Nanobody variants against the MATH domain of Xenopus Speckle-type POZ protein-like

This site posed a problem of mixed chemistry. On the MATH domain of Xenopus laevis Speckle-type POZ protein-like, aromatic side chains lay among charged residues and exposed backbone, so a nanobody had to cover greasy surface without stranding polar groups. All structures and binding outcomes here were computed, not measured.

Target: KFSYMWTINNFSFCREETGEVLKSSSFSSGPNDKLKWCLRVNPKGLDDESKDYLSLYLLLVSCPKNEVRAKFKFSLLNSKNEETKAMESQRAYRFVQGKDWGFKKYIRRDFLLDEANGLLPDDKLTLYCEV

Starting nanobody: QVQLQESGGGLVQPGGSLRLSCAASGFTFSRYYMYWVRQAPEKGLEWVSTIWPNGSEIYYKDSVKGRFTVSRDNAKNTLYLQMNSLKPEDAAQYYCAKWVAEGLGYVFVDSDEHYRGQGTQVTVSS

Structure prediction before any mutation:
Amino acid sequence: KFSYMWTINNFSFCREETGEVLKSSSFSSGPNDKLKWCLRVNPKGLDDESKDYLSLYLLLVSCPKNEVRAKFKFSLLNSKNEETKAMESQRAYRFVQGKDWGFKKYIRRDFLLDEANGLLPDDKLTLYCEV
Amino acid sequence: QVQLQESGGGLVQPGGSLRLSCAASGFTFSRYYMYWVRQAPEKGLEWVSTIWPNGSEIYYKDSVKGRFTVSRDNAKNTLYLQMNSLKPEDAAQYYCAKWVAEGLGYVFVDSDEHYRGQGTQVTVSS
Repeated sequence: KFSYMWTINNFSFCREETGEVLKSSSFSSGPNDKLKWCLRVNPKGLDDESKDYLSLYLLLVSCPKNEVRAKFKFSLLNSKNEETKAMESQRAYRFVQGKDWGFKKYIRRDFLLDEANGLLPDDKLTLYCEV
Repeated sequence: QVQLQESGGGLVQPGGSLRLSCAASGFTFSRYYMYWVRQAPEKGLEWVSTIWPNGSEIYYKDSVKGRFTVSRDNAKNTLYLQMNSLKPEDAAQYYCAKWVAEGLGYVFVDSDEHYRGQGTQVTVSS
């Protein structure tokens, strides 16, 4: 089990339209682990059905074996560095290289952008993933 | 109904080339990740390549990198695999595939299964 934190600066200025993606740097459980993952988001959703949401996915970038089975959990960090809005895969999913799994409707954009919710301190969105 | 029809297989010499095609119907092809997988006799299904819906990301099994090229034509609902410098270990039944679902929605999807066609045989022999 390991985790990764991804901070997207200047989130309110993201120009990505529905279907367009942002990808994090790749990460692994340690320097000798040959499994490489990254996070990807669609700031305005994956498709028209999810256009009012941010979509969030875990992507398998490279793998020495034919496939990997993994459970995962996403959350956001608020202004107090507390985890919130956790969503978890209820089971392990099969990944091949280039396949992602995640949540098309992870969080509503209007909720995320509302300053009262404290999810964009200094216009930075911090995503946390446990694998 | 989802239908995938592979074609273009055949017999080639080592070092030869083949171009496989996969005609897709029964779903909005342009919205799905597409995959090539293969199966040699008495072996399990082996992942070969992944291509994203708009073709922006392409992934290959290490043993085929530089020799195989996947592409897609979303206007024709067709997936392609150009195989160059073929080796005996590439001999297999080749299938194009799609996952049942693109990913998880707000509500979890019950299955991570995939559809594939009947396949096309690639044989490499001298």

Numbering ran sequentially along each chain, not by an antibody scheme. Every swap was made in the parent, meaning the best binder so far.

The opening variant, p.Tyr106Glu + p.Ser111Trp + p.Asp112Trp + p.Glu113Trp, altered CDR3. Tyr106 had touched target Met87, while Ser111 and Glu113 only grazed the surface. Asp112 had formed a salt bridge with target Arg91 and contacted target Tyr93, Arg94 and Trp101. Predicted binding worsened. The complex could not be placed reliably; losing the salt bridge was a plausible cause, but no swap was isolated.

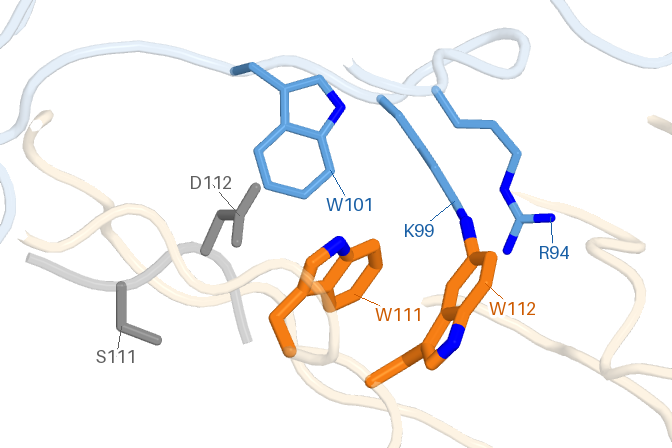
Swaps p.Asp112Trp + p.Ser111Trp near target Arg94, Lys99 and Trp101, with old side chains gray, new ones orange and target residues blue. The close-ups each come from a single predicted structure, whose polar contacts are dashed; the text counts only contacts that most of the models share.

In p.Leu104Lys, the CDR3 leucine had rested against target Phe72, Tyr93, Trp101, Gly102 and Phe103. With lysine installed, the nanobody was predicted to be a far inferior binder. No dependable pose emerged, perhaps because burying a charge in that aromatic patch was costly.

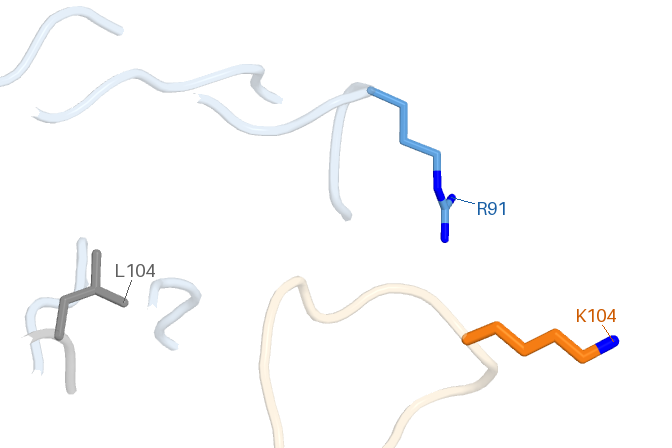
Swap p.Leu104Lys with target Arg91.

The swap p.Gly105Asp replaced a CDR3 glycine that had brushed target Phe103. The target was expected to be held more tightly, and this became the parent. Asp105 only grazed target Lys104, but binder Tyr60 gained a hydrogen bond to target Gln97 and binder Trp99 reached target Val96. Charge attraction or loop rearrangement may have helped.

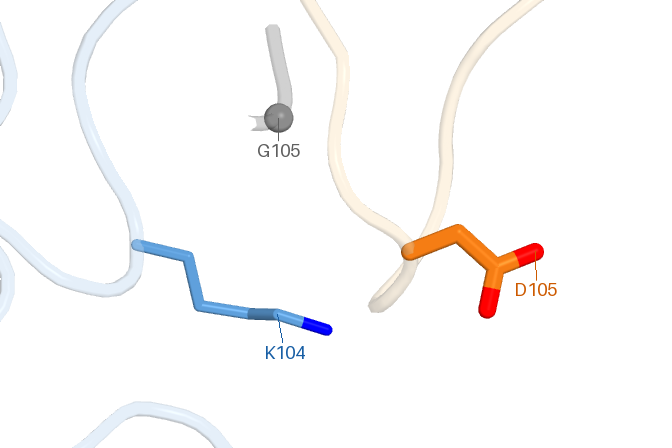
Swap p.Gly105Asp with target Lys104.

Next came p.Trp99Asp + p.Leu104Ser + p.Tyr106Asp + p.His114Ile in CDR3. Trp99 had covered target Arg94, Val96, Lys99 and Trp101, and His114 had hydrogen-bonded to target Arg94. In this parent's model, Leu104 merely skimmed target Leu46 and Lys104, and Tyr106 lacked a steady partner. The computed verdict was improved binding, and all four were kept.

Asp99 formed a salt bridge with target Lys99, Asp106 hydrogen-bonded to the backbone of target Lys104, and Ser104 and Ile114 made little contact. Binder Val107 gained contacts with target Phe72 and Tyr93. Pairing acids with lysines made chemical sense, though the credit belonged to the group.

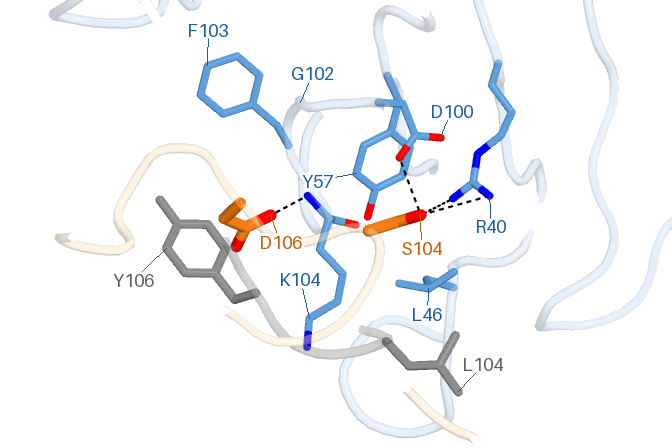
Swaps p.Tyr106Asp + p.Leu104Ser with target Leu46, Tyr57 and Lys104.

In CDR1, p.Tyr33His replaced a ring that had leaned on target Lys99 and hydrogen-bonded to target Asp100. Histidine gave an inferior predicted binder. It scarcely reached target Gly98 and Asp100, suggesting that tyrosine's length and hydroxyl mattered.

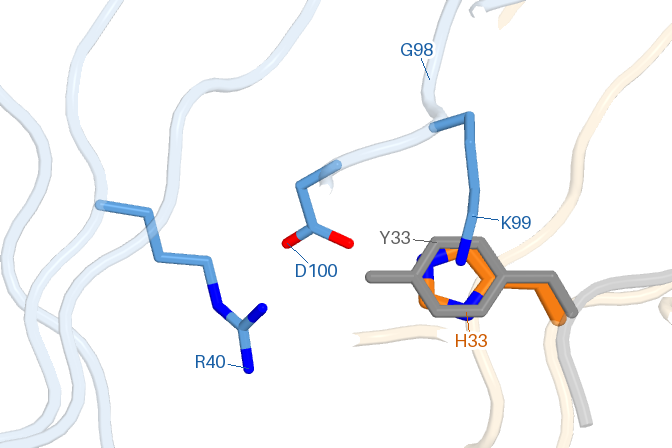
Swap p.Tyr33His with target Gly98, Lys99 and Asp100.

The swap p.Phe108Trp enlarged a CDR3 ring lying against target Phe103. The modelled grip was about equally tight, so the parent stayed. Tryptophan met the same residue, its extra surface apparently finding nothing useful.

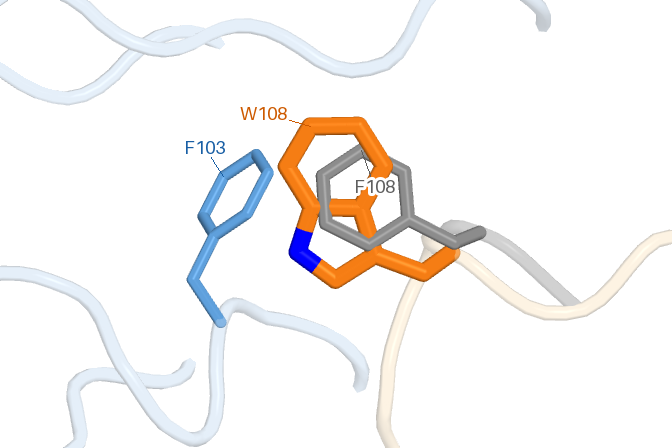
Swap p.Phe108Trp with target Phe103.

With p.Gly103Ser, a CDR3 position lacking any consistent contact acquired a side chain. Predicted binding held steady, and glycine stayed. Serine found no lasting partner either, probably remaining in solvent.

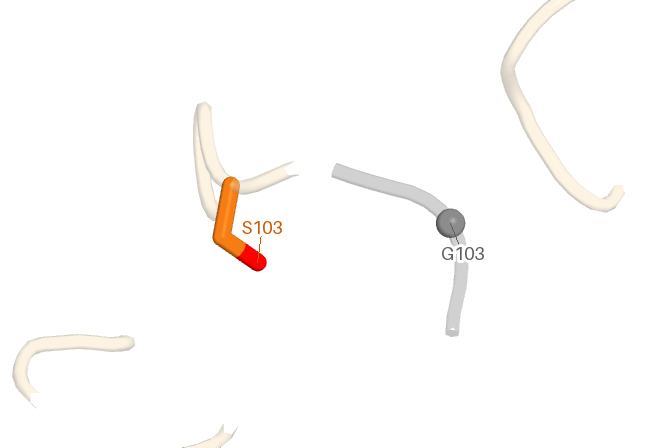
Swap p.Gly103Ser, with no target residue close enough to draw.

The CDR3 swap p.Val107Leu changed the residue now occupying the aromatic patch, its backbone bonded to target Tyr93 and Gly102. The result was a roughly equivalent predicted binder, not carried forward. Leucine retained only the bond to target Tyr93 and packing against target Phe103; the contacts did not explain why the losses cost so little.

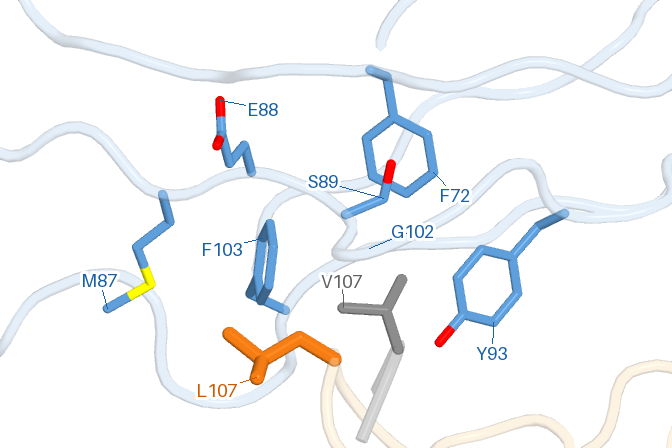
Swap p.Val107Leu with target Phe72, Tyr93 and Phe103.

In CDR2, p.Tyr59His replaced a ring lying across target Val61, Gln97 and Gly98. The target was expected to be held about as tightly, and tyrosine remained. Histidine preserved that packing and added a hydrogen bond to target Gln97, so either ring seemed adequate.

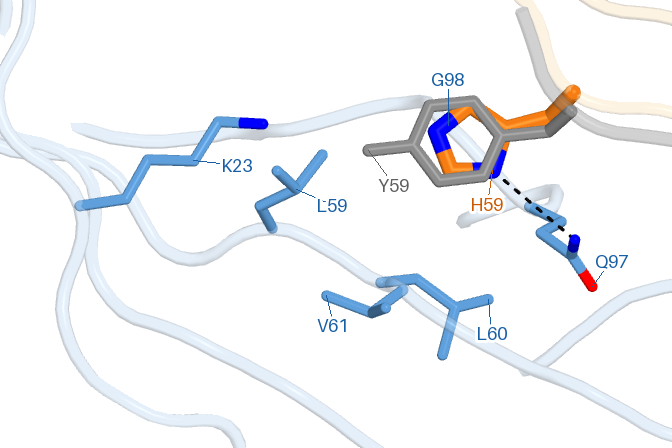
Swap p.Tyr59His with target Val61, Gln97 and Gly98.

The variant p.Val107Met returned to the valine among the target's aromatics. The computed verdict was steady binding, leaving the parent unchanged. Methionine covered the same patch plus target Ser89 but lost the backbone pairing with target Gly102. The position evidently tolerated several hydrophobic shapes.

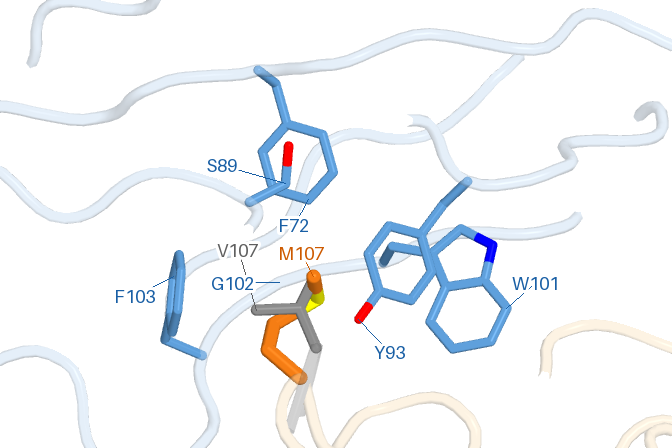
Swap p.Val107Met with target Phe72, Ser89, Tyr93 and Trp101.

The reversion p.Ser104Leu replaced a serine just brushing target Leu46. With leucine restored, the binder was predicted to be about equivalent, and serine stayed. Leucine entered the aromatic patch, while binder Val107 lost target Phe72 and binder Asp106 lost target Lys104. The two hydrophobic residues may have competed for one surface.

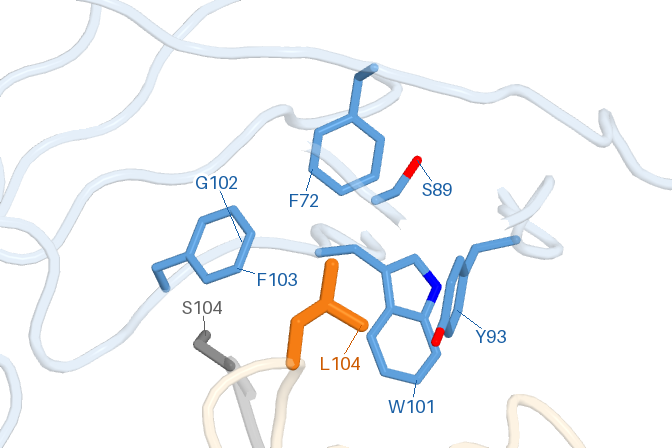
Swap p.Ser104Leu with target Phe72, Tyr93, Trp101 and Phe103.

Another reversion, p.Asp105Gly, removed an aspartate that by now skimmed target Tyr57, Trp101 and Gly102. The predicted hold was slightly tighter, making this the parent. Glycine paired backbone to backbone with target Gly102. Since aspartate had been favored earlier, glycine's flexibility probably paid off only in the altered loop.

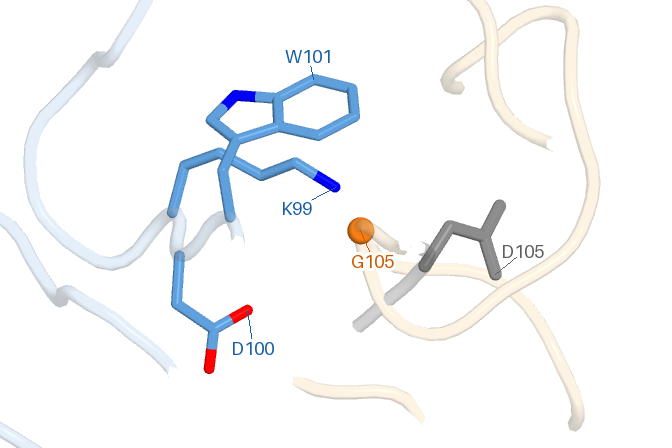
Swap p.Asp105Gly with target Lys99, Asp100 and Trp101.

In p.Asp106Trp, the outgoing aspartate had lain against target Lys104 and hydrogen-bonded to its backbone. Modelled binding worsened. Tryptophan kept the packing without the bond, and binder Ser104 lost its packing against target Tyr57. The bulky ring may have displaced the neighboring loop.

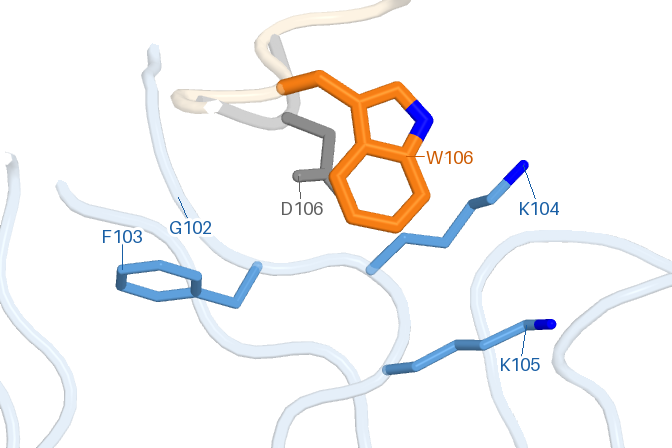
Swap p.Asp106Trp with target Phe103, Lys104 and Lys105.

The swap p.Ser104Val replaced a serine that now touched target Leu46 and Tyr57, hydrogen-bonding to the latter. Valine yielded a comparable predicted binder and was not kept. It touched both residues without that bond, suggesting the hydroxyl was dispensable.

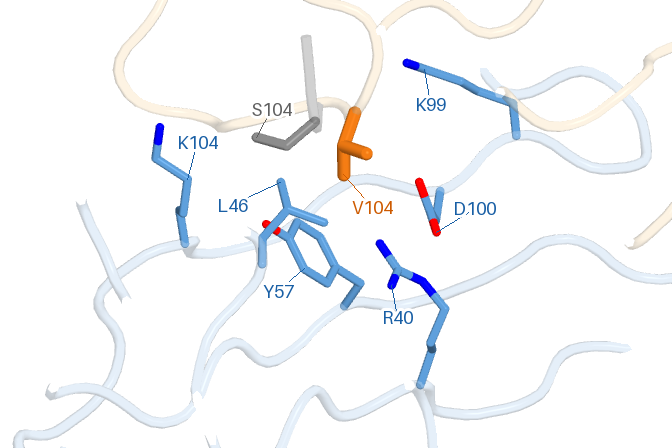
Swap p.Ser104Val with target Arg40, Leu46 and Tyr57.

With p.Ser104Thr, the same serine gained a methyl group. The prediction was that the target would probably be held more weakly, so serine remained. Threonine contacted target Leu46 and Lys104 and bonded through its backbone to target Tyr57, while binder Tyr33 lost target Lys99. Branching alone could not explain this, given that valine was tolerated.

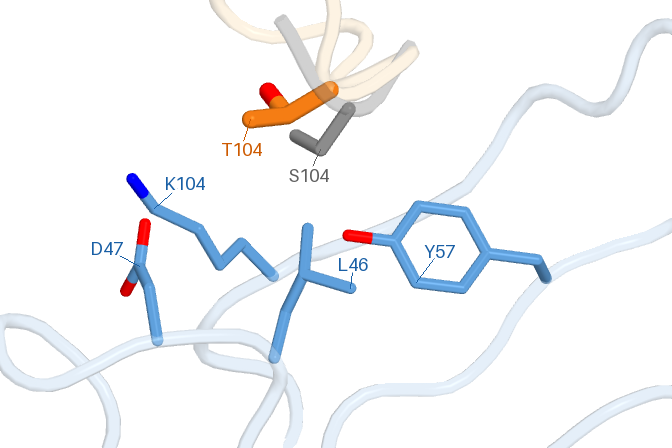
Swap p.Ser104Thr with target Leu46, Tyr57 and Lys104.

The variant p.Asp106Thr again replaced the aspartate bonded to the backbone of target Lys104. Predicted binding improved, and threonine was kept. It only grazed target Tyr57, Trp101, Gly102 and Lys104. However, binder Gly103 gained a backbone bond to target Lys99 and binder Phe108 reached target Ser89 and Gln90, although binder Val107 lost its bond to target Tyr93. The benefit likely came from how the loop settled.

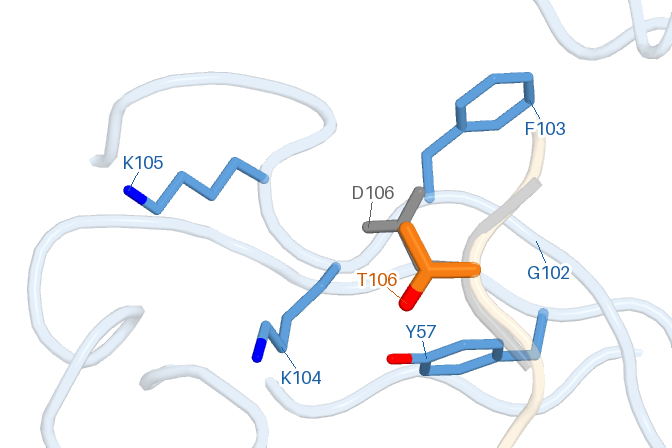
Swap p.Asp106Thr with target Tyr57, Gly102 and Lys104.

That variant was the best overall, with predicted binding far better than the start. It carried p.Trp99Asp + p.Leu104Ser + p.Tyr106Thr + p.His114Ile, position 105 having returned to glycine.

Final nanobody: QVQLQESGGGLVQPGGSLRLSCAASGFTFSRYYMYWVRQAPEKGLEWVSTIWPNGSEIYYKDSVKGRFTVSRDNAKNTLYLQMNSLKPEDAAQYYCAKDVAEGSGTVFVDSDEIYRGQGTQVTVSS

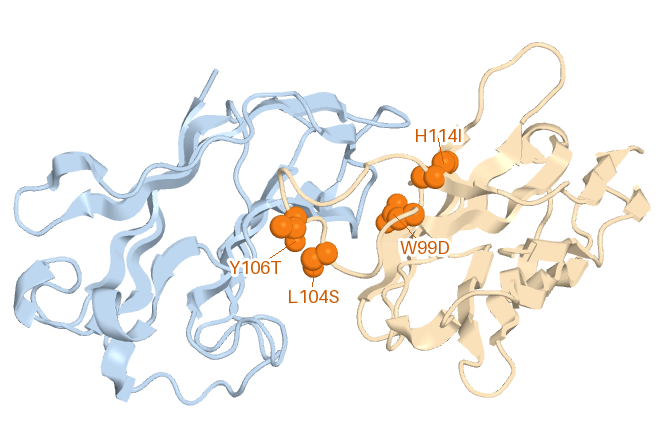
The whole final complex, with the target pale blue, the binder pale orange and side chains differing from the start as orange spheres.

Taken together, the predictions favored a binder that laid aromatics (Tyr33, Tyr35, Trp47, Trp52 and Tyr59) along target Val96 to Asp100, with histidine acceptable at 59. In the best model, binder acids Glu57, Asp99 and Asp112 met target Lys23, Lys99 and Arg91, respectively.

Within CDR3, they favored a hydrophobic residue at 107 on the aromatic patch, an aromatic at 108, compact threonine at 106 and, in the final loop, glycine at 105 pairing with the target's backbone. Position 104 accepted serine, valine or leucine. They argued against lysine and probably threonine at 104, histidine at 33, tryptophan at 106, and the combination of glutamate at 106 with tryptophans at 111 to 113.